Target, an archaeal phosphomevalonate dehydratase: MKAYRIYKAKTLSFIKGVITGSLMVSNEPISFYGDIDVNSGVVVNKRHDLYGRSLKDKVLLIPHSRGSTVGPYILYSLSKRGLAPKAILSCETDTLLAVGCIISDIWYVHDVPRDLLNKRYDGITVKLTADNGTVILEVHNLKGDIF

Starting antibody Fv, with each chain numbered sequentially: VH: EVQLVQSGAEVKKPGASVKVSCKASGYTFTDYFIYWVRQAPGQGLEWIGEIFPGNGRTNFNEKFKSRATLTVDTSTSTAYLELSSLRSEDTAVYYCAREDVTIYWGQGTLVTVSS VL: DIQMTQSPSSLSASVGDRVTITCKASQNIIGLLAWFQQKPGKAPKGLIRSLFSSQSGVPSRFSGSGSGTDFTLTISSLQPEDFATYYCQQQFNGPRTFGQGTKVEIK

Here is the predicted structure of the unmutated complex.
């Protein structure tokens, strides 16, 4: 492991453990009902900055969701199809998104520092450690970056 | 402020078609579903279908799927419901609504189908 | 399709009465149900959003509760402006079906 940065965020008190994955960064909010094709797990909104990309097994970072009440059902359906992200990281707290993550066995992480909301981190490996409502995010450097 | 302004009342004969417009303002039109609801005189609310203006994707109540067409014009931020093969039981007020946790409604459009 | 069974279909009440209206979903909708008020000749108006939060500007006498399949709208002290028809709508999946409506009339 080379140089990395550490960030703190929050999660639900019962979430505990460690996950590692590829960070998928969007500067744009997602509507899980509007923007995602449930059968493929791919972003199908041509105007979205993640257009054409699969959410499967990613650590998804967004500023917030756009609140469709069908979003929880879509996340659940993605999970049952093996197409869901490992975690959804949001800069804002959103009760509807939290419910969707809970029923889908997706880690919901909120209050993520906006400094991390930068396309330069897209595709970087992250390690999330959750305990007692806190998440420690270890963001590993790509070749050439200086932390 | 979010506003949905619908076209004026229509009178149609059985077998004709009607096209109701819903002009949206006060938000990014391509970011939210618009759905359509109707209410026959003295009756409850009946959900017809929805369209996502960002990509044109639609979902319908099966009852209307063969006769209803939902379209949008993103250049004018306007959604359209077209209902074909009209019958007298299609007489109703037709509403558009913007789907979100908070729902914003158009004022309604009366469509009367009579011979 | 998720069916919404609303009861009663109508009720008569006096100003100051506590009013309860129930809505039952044909399957678990995980609290994703909204309540609307409609007066004659007007579009529906949102009262209680999914997960039981009030829409902005709605008086505190209106509250929603429930779980899974069984939901209740409560008006704690009926006011003259509350005589209207009330609808629930499931907001979980598929056709966003409504209950049949409950007309609240002056006694």
């Amino acid at each position: 492991m080379k140089a990395y940065r550490i960030y703190k965020a929050k999660t639900l008190s019962f979430i505990k453990g460690v996950i590692t994955g590829s960070l998928m960064v969007s500067n744009e909010p997602i509507s899980f009902y509007g923007d995602i094709d449930v059968n493929s797990g791919v972003v199908v909104n041509k105007r979205h900055d993640l257009y054409g990309r699969s959410l499967k097994d990613k650590v998804l970072l967004i500023p917030h969701s756009r609140g469709s009440t069908v979003g929880p059902y879509i996340l659940y359906s993605l999970s049952k199809r093996g197409l869901a992200p490992k975690a959804i990281l949001s800069c804002e707290t959103d009760t509807l998104l939290a419910v969707g993550c809970i029923i889908s066995d997706i880690w919901y992480v909120h209050d993520v520092p906006r400094d991390l909301l930068n396309k330069r981190y897209d595709g970087i490996t992250v390690k999330l450690t959750a305990d007692n409502g806190t998440v420690i995010l270890e963001v590993h450097n790509l070749k050439g970056d200086i932390f | 402020e979010v506003q949905l302004v619908q076209s004026g009342a229509e009178v149609k004969k059985p077998g004709a078609s009607v096209k109701v417009s819903c002009k949206a303002s006060g938000y990014t039109f391509t970011d939210y579903f618009i759905y359509w609801v109707r209410q026959a005189p003295g009756q409850g609310l009946e959900w017809i279908g929805e369209i996502f203006p960002g990509n044109g994707r639609t979902n319908f109540n099966e009852k209307f799927k063969s006769r209803a067409t939902l379209t949008v014009d993103t250049s004018t931020s306007t959604a359209y419901l077209e209902l074909s093969s009209l019958r007298s039981e299609d007489t109703a007020v037709y509403y558009c609504a913007r789907e979100d946790v908070t729902i914003y409604w158009g004022q309604g459009t009366l469509v009367t189908v009579s011979s | 399709d998720i069916q919404m069974t609303q009861s009663p279909s109508s009720l008569s009440a006096s100003v100051g009465d506590r009013v309860t209206i129930t809505c039952k979903a044909s399957q678990n909708i995980i609290g994703l149900l909204a309540w609307f008020q409609q007066k004659p000749g007007k579009a529906p108006k949102g009262l209680i959003r999914s997960l039981f939060s009030s829409q902005s500007g709605v008086p505190s006498r209106f509250s929603g509760s429930g779980s899974g399949t069984d939901f209740t709208l409560t008006i704690s002290s009926l006011q003259p402006e509350d005589f209207a028809t009330y609808y629930c709508q499931q907001q979980f999946n598929g056709p966003r079906t409504f209950g049949q409506g409950t007309k609240v009339e002056i006694k």

The site had a polar part and a largely hydrophobic one. The heavy chain lay over target loops carrying Tyr33, Gly34, Asp35 and Arg66 to Thr69. The light chain also reached Thr69 and covered a helical surface that included Pro72, Tyr73, Leu96, Val99 and Ile103. All structures and effects on binding described here came from computation, not experiment.

The first trial, light Q91H, was predicted to diminish binding sharply. Gln91, in CDR-L3, had rested against target Thr69 and hydrogen-bonded to it through its own backbone. The histidine variant could not be placed reliably, so the cause remained uncertain.

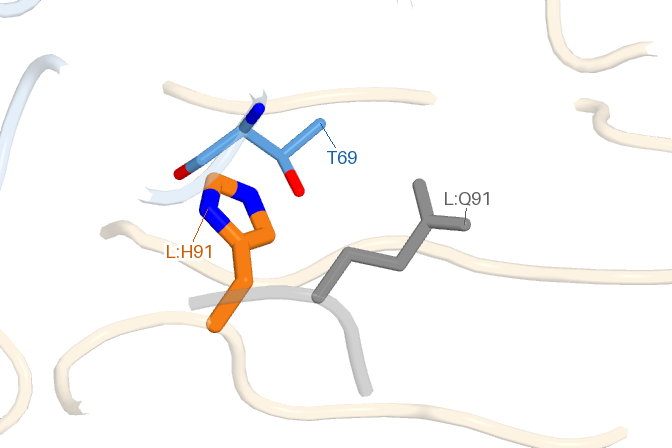
Light Q91H beside target Thr69, with the old side chain gray, the new one orange and target residues blue. The close-ups each come from a single predicted structure, whose polar contacts are dashed; the description keeps to bonds found in a majority of the models.

Heavy N55D was expected to reduce affinity greatly. Asn55, in CDR-H2, had hydrogen-bonded to the backbone of target Gly34. Aspartate lacks the amide's hydrogen-bond donor, a plausible cause, although no dependable model of the complex emerged.

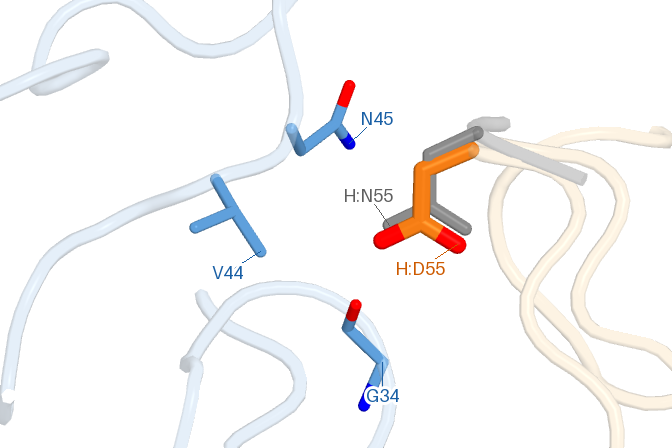
Heavy N55D, laid onto the earlier pose, with target Gly34, Val44 and Asn45.

With heavy F33Y, in CDR-H1, predicted binding diminished. The phenylalanine had lain against target Tyr33 and Gly34, whereas the tyrosine touched only the former. Its hydroxyl found no hydrogen-bond partner on the target and may have been awkward to accommodate.

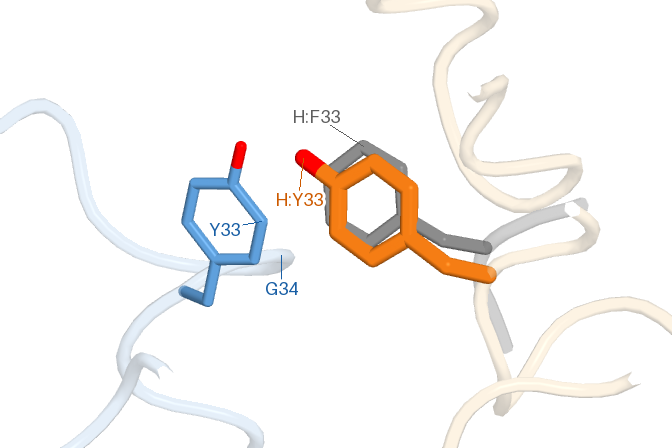
Heavy F33Y with target Tyr33 and Gly34.

Light L51I brought a large drop in expected affinity. Leu51, in CDR-L2, had nestled against target Thr95, Leu96 and Val99. Isoleucine is similarly hydrophobic but branches nearer the backbone, so shape may have mattered, though the variant's position on the target was unresolved.

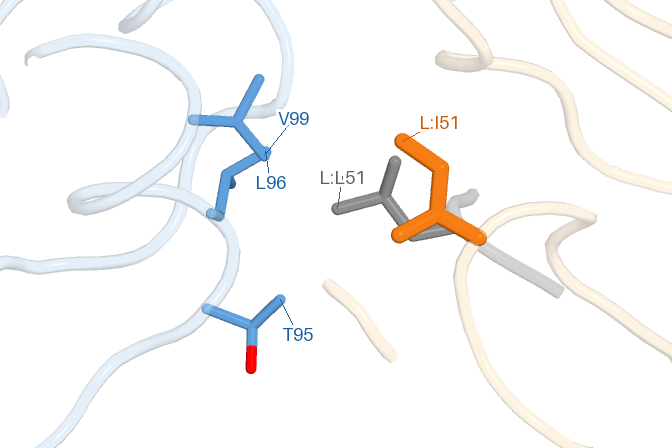
Light L51I, laid onto the earlier pose, with target Thr95, Leu96 and Val99.

Light Q91K was predicted to diminish binding severely and gave no trustworthy structure. Lysine, like histidine, may have been a poor substitute for the neutral amide beside target Thr69. The starting antibody remained the best design so far.

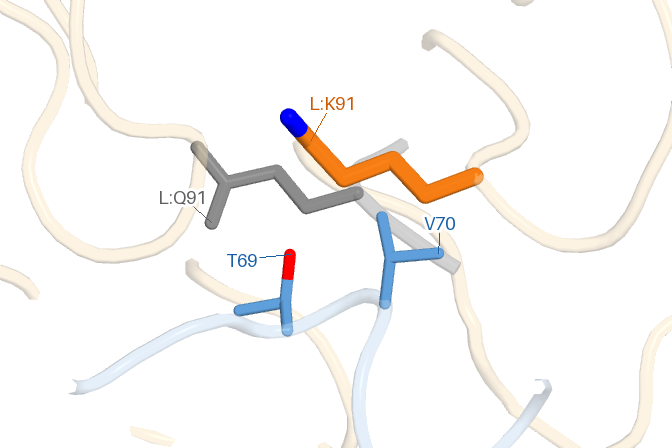
Light Q91K with target Thr69 and Val70.

Heavy F52Y, in CDR-H2, was expected to enhance affinity. The ring kept its contact with target Gly34, and the residue now hydrogen-bonded to target Asp35 and Arg66. A hydroxyl can both donate and accept, which probably suited these oppositely charged neighbors. The mutation was carried forward.

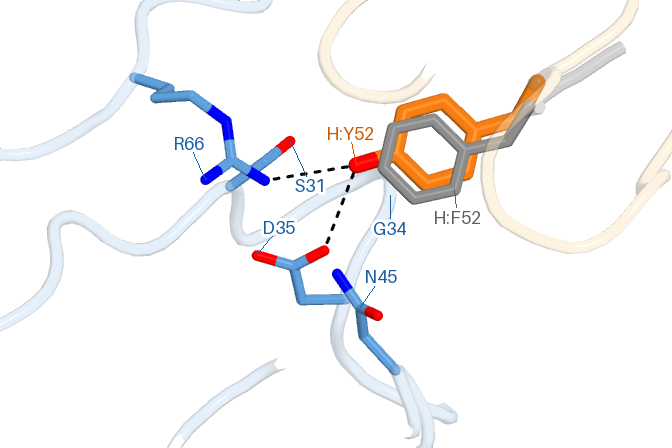
Heavy F52Y with target Ser31, Gly34, Asp35, Asn45 and Arg66.

Adding heavy G54D was predicted to boost binding. The glycine had only grazed target Arg47. Aspartate leaned on that residue, formed salt bridges with it and Arg66, and hydrogen-bonded to target Asn45. These gains apparently outweighed a close approach to the like-charged target Asp35 and the loss of packing between heavy Thr30 and Arg47, and between light Ile30 and target Ile103. The double mutant became the best design so far.

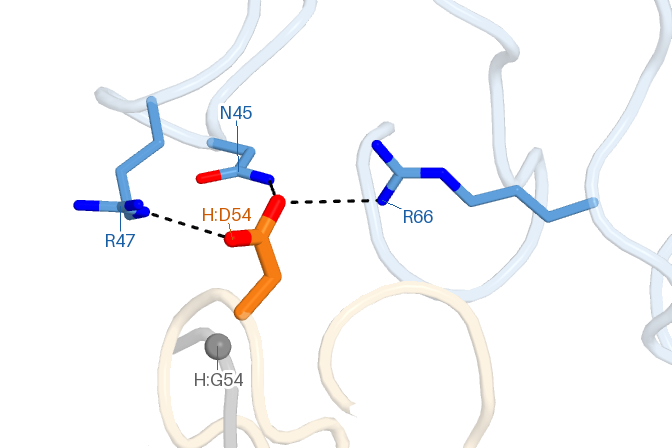
Heavy G54D with target Asn45, Arg47 and Arg66.

Heavy D31E left expected affinity essentially unchanged and was not kept. Asp31, in CDR-H1, by now both touched target Arg66 and formed a salt bridge with it. Glutamate retained only the packing, while light Ile30 regained target Ile103. That particular salt bridge therefore seemed dispensable.

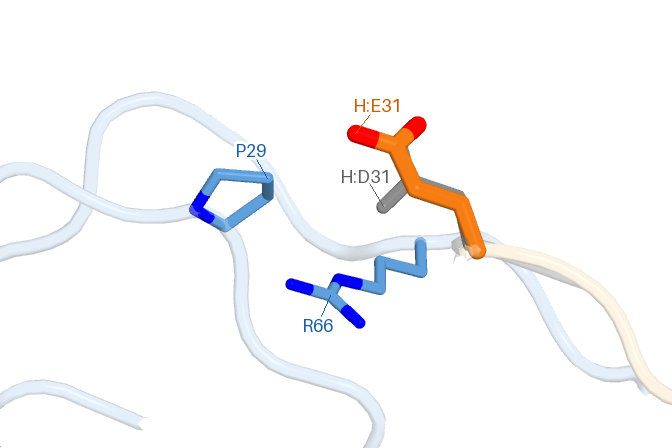
Heavy D31E with target Pro29 and Arg66.

Light I30G was expected to reduce affinity. Ile30, in CDR-L1, had brushed target Pro72, Val99 and Ile103, and glycine made no lasting contact. Although light Arg96 gained target Val70, even loose coverage of the hydrophobic patch appeared worth keeping.

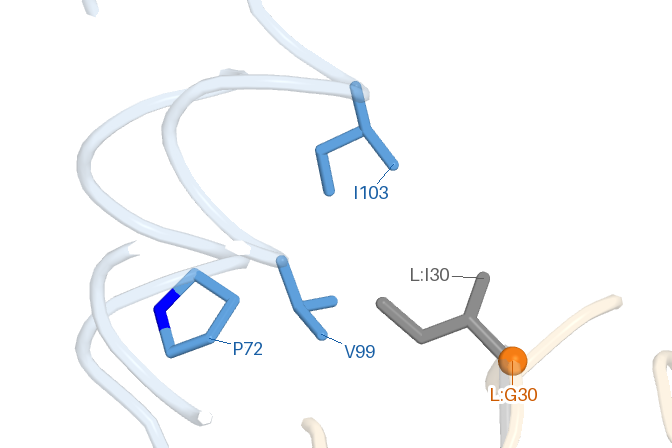
Light I30G with target Pro72, Val99 and Ile103.

Predicted binding fell steeply with light N93D. Asn93, in CDR-L3, had lain against target Tyr73, but aspartate made no persistent contact, and heavy Tyr52 lost its packing with target Asp35. A carboxylate is costly to strip of water and may have been ill suited to an aromatic neighbor.

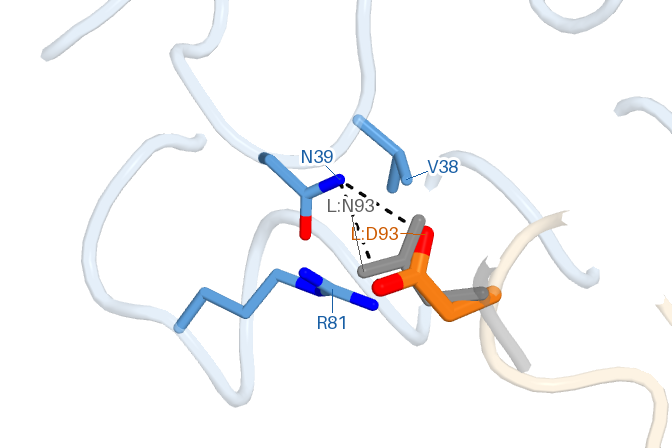
Light N93D, the old binder laid onto the new pose, with target Val38, Asn39 and Arg81.

Heavy L31 replaced the aspartate in the next trial, D31L, which was predicted to diminish binding. Leucine touched target Arg66 and made a backbone hydrogen bond to it, but could form no salt bridge. Light Ile30 gained packing, while heavy Tyr52 lost packing with target Asp35 and heavy Asp54 lost its bond to target Asn45. Since glutamate had been tolerated, negative charge near Arg66 may have helped even without direct pairing.

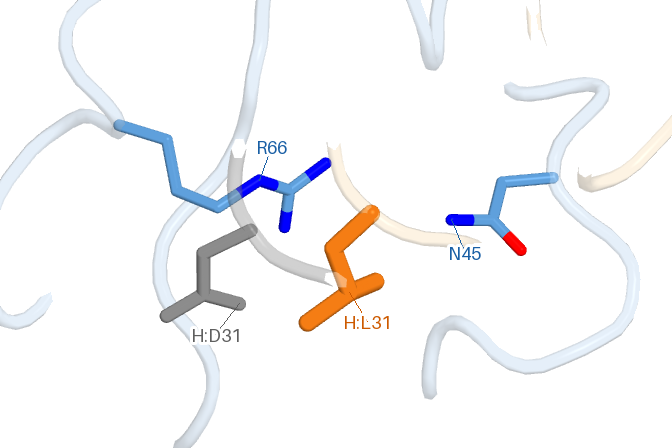
Heavy D31L with target Asn45 and Arg66.

A large reduction in affinity was expected from light S50R, in CDR-L2. Serine had scarcely reached target Thr69, whereas arginine pressed against it. Meanwhile heavy Tyr52 lost its hydrogen bond and packing with target Asp35, and heavy Asp54 its packing with target Arg47. The added bulk may have unsettled the fit across both chains.

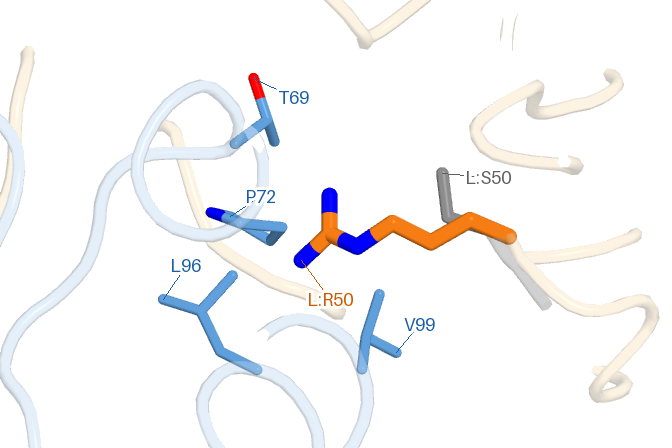
Light S50R, the old binder laid onto the new pose, with target Thr69, Pro72, Leu96 and Val99.

Heavy Y52R was predicted to diminish binding drastically. Tyrosine had covered target Ser31, Gly34 and Asp35 and bonded to both Asp35 and Arg66. Arginine formed a salt bridge with Asp35 but brought positive charge close to Arg66. The antibody shifted, moving heavy Asp31 and Phe33 toward target Gly67 and separating heavy Glu50 from target Tyr33. The new ion pair evidently did not compensate for repulsion and the missing ring.

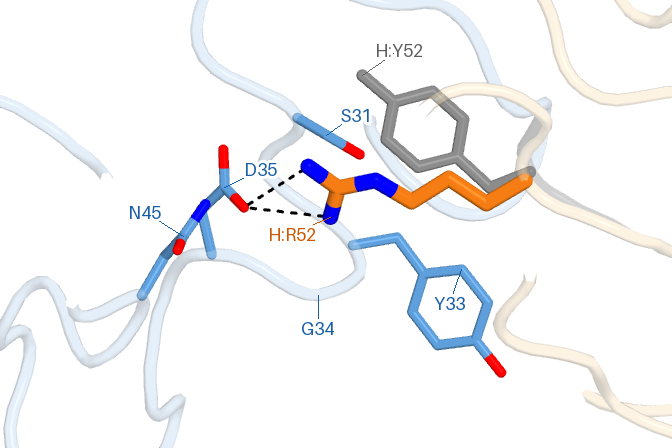
Heavy Y52R, the old binder laid onto the new pose, with target Ser31, Tyr33, Gly34, Asp35 and Asn45.

Heavy F33Y, now made alongside Tyr52 and Asp54, was expected to reduce affinity substantially. This time the ring kept both target Tyr33 and Gly34, but heavy Tyr52 lost packing with target Asp35 and heavy Asp54 its salt bridge to target Arg66. In both backgrounds, the extra hydroxyl seemed to disturb existing contacts without adding any.

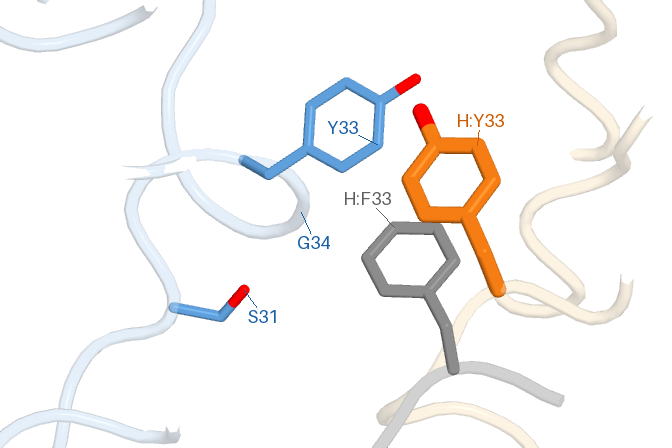
Heavy F33Y with target Ser31, Tyr33 and Gly34.

Light F92Y, in CDR-L3, was predicted to boost binding. Both rings lay against target Tyr73, and no new hydrogen bond appeared. Light Ile30 recovered target Ile103, but it had also done so in variants that did not improve, so the contacts did not fully explain the gain. The mutation joined the best design so far.

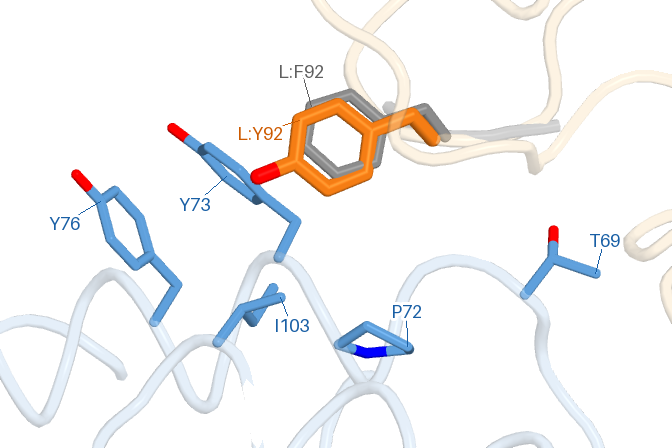
Light F92Y with target Thr69, Pro72, Tyr73, Tyr76 and Ile103.

Light N93G lowered the expected affinity. Glycine gave up the asparagine's contact with target Tyr73 and merely skimmed target Val70. As with aspartate, losing Tyr73 probably contributed.

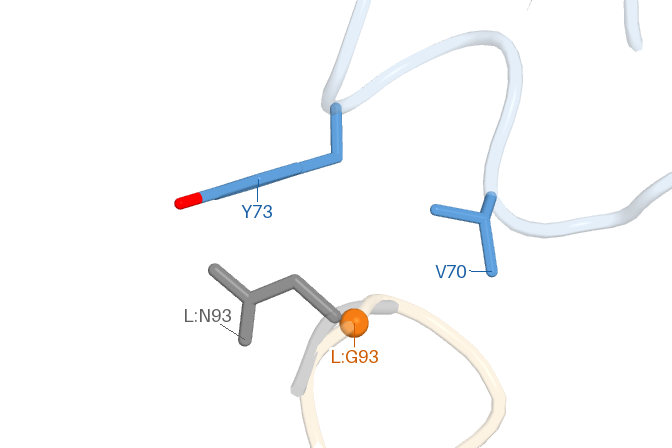
Light N93G with target Val70 and Tyr73.

Light Q91H, repeated on the triple mutant, was predicted to diminish binding greatly. Histidine still touched target Thr69, but hydrogen-bonded to that residue's backbone, where glutamine had used its own. Heavy Phe33 and Glu99 gained contacts along target Gly67 to Thr69, while heavy Arg57 lost its bond to the backbone of target Gly34. The rearrangement suggested that glutamine better preserved the overall fit, though the contacts hardly explained so large a penalty.

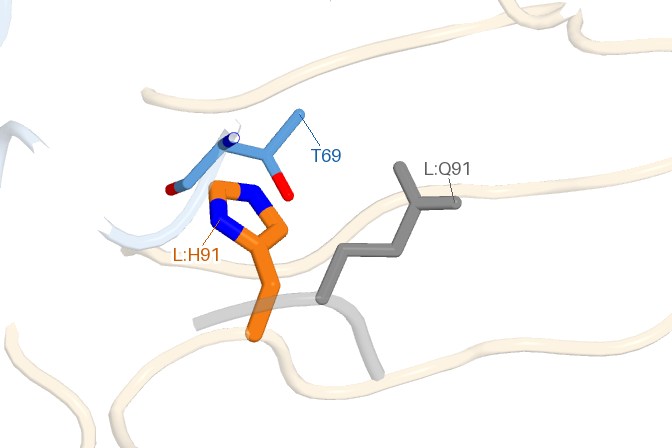
Light Q91H with target Thr69.

The best design overall carried heavy F52Y, heavy G54D and light F92Y. Its interface was modelled with confidence, and it was expected to have much higher affinity than the starting antibody.

Final sequence: VH: EVQLVQSGAEVKKPGASVKVSCKASGYTFTDYFIYWVRQAPGQGLEWIGEIYPDNGRTNFNEKFKSRATLTVDTSTSTAYLELSSLRSEDTAVYYCAREDVTIYWGQGTLVTVSS VL: DIQMTQSPSSLSASVGDRVTITCKASQNIIGLLAWFQQKPGKAPKGLIRSLFSSQSGVPSRFSGSGSGTDFTLTISSLQPEDFATYYCQQQYNGPRTFGQGTKVEIK

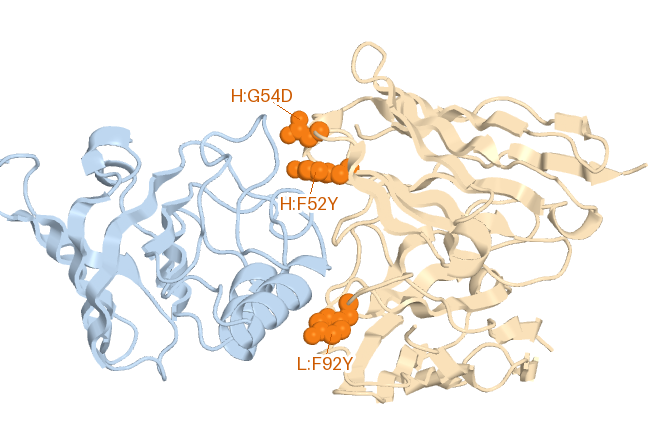
The final complex, with the target pale blue, the antibody pale orange and the mutated side chains as orange spheres.

On the polar side of this target, the predictions favored tyrosine at heavy 52, linking target Asp35 and Arg66, and acidic residues at heavy 54 and 31, near the target arginines. They favored phenylalanine at heavy 33 and a neutral amide at heavy 55, both against target Gly34. Heavy Glu50, Arg57, Asn59 and Glu99 supplied further hydrogen bonds but were never varied.

In the light chain, they favored Ile30 and Leu51 over the hydrophobic helical surface, Gln91 and a small Ser50 beside target Thr69, and Tyr92 with Asn93 against target Tyr73. They argued against positive charge near target Arg66, bulky or basic replacements beside Thr69, aspartate in place of either asparagine, and trimming contact residues to glycine. Even mutations as conservative as heavy F33Y and light L51I were predicted to diminish binding.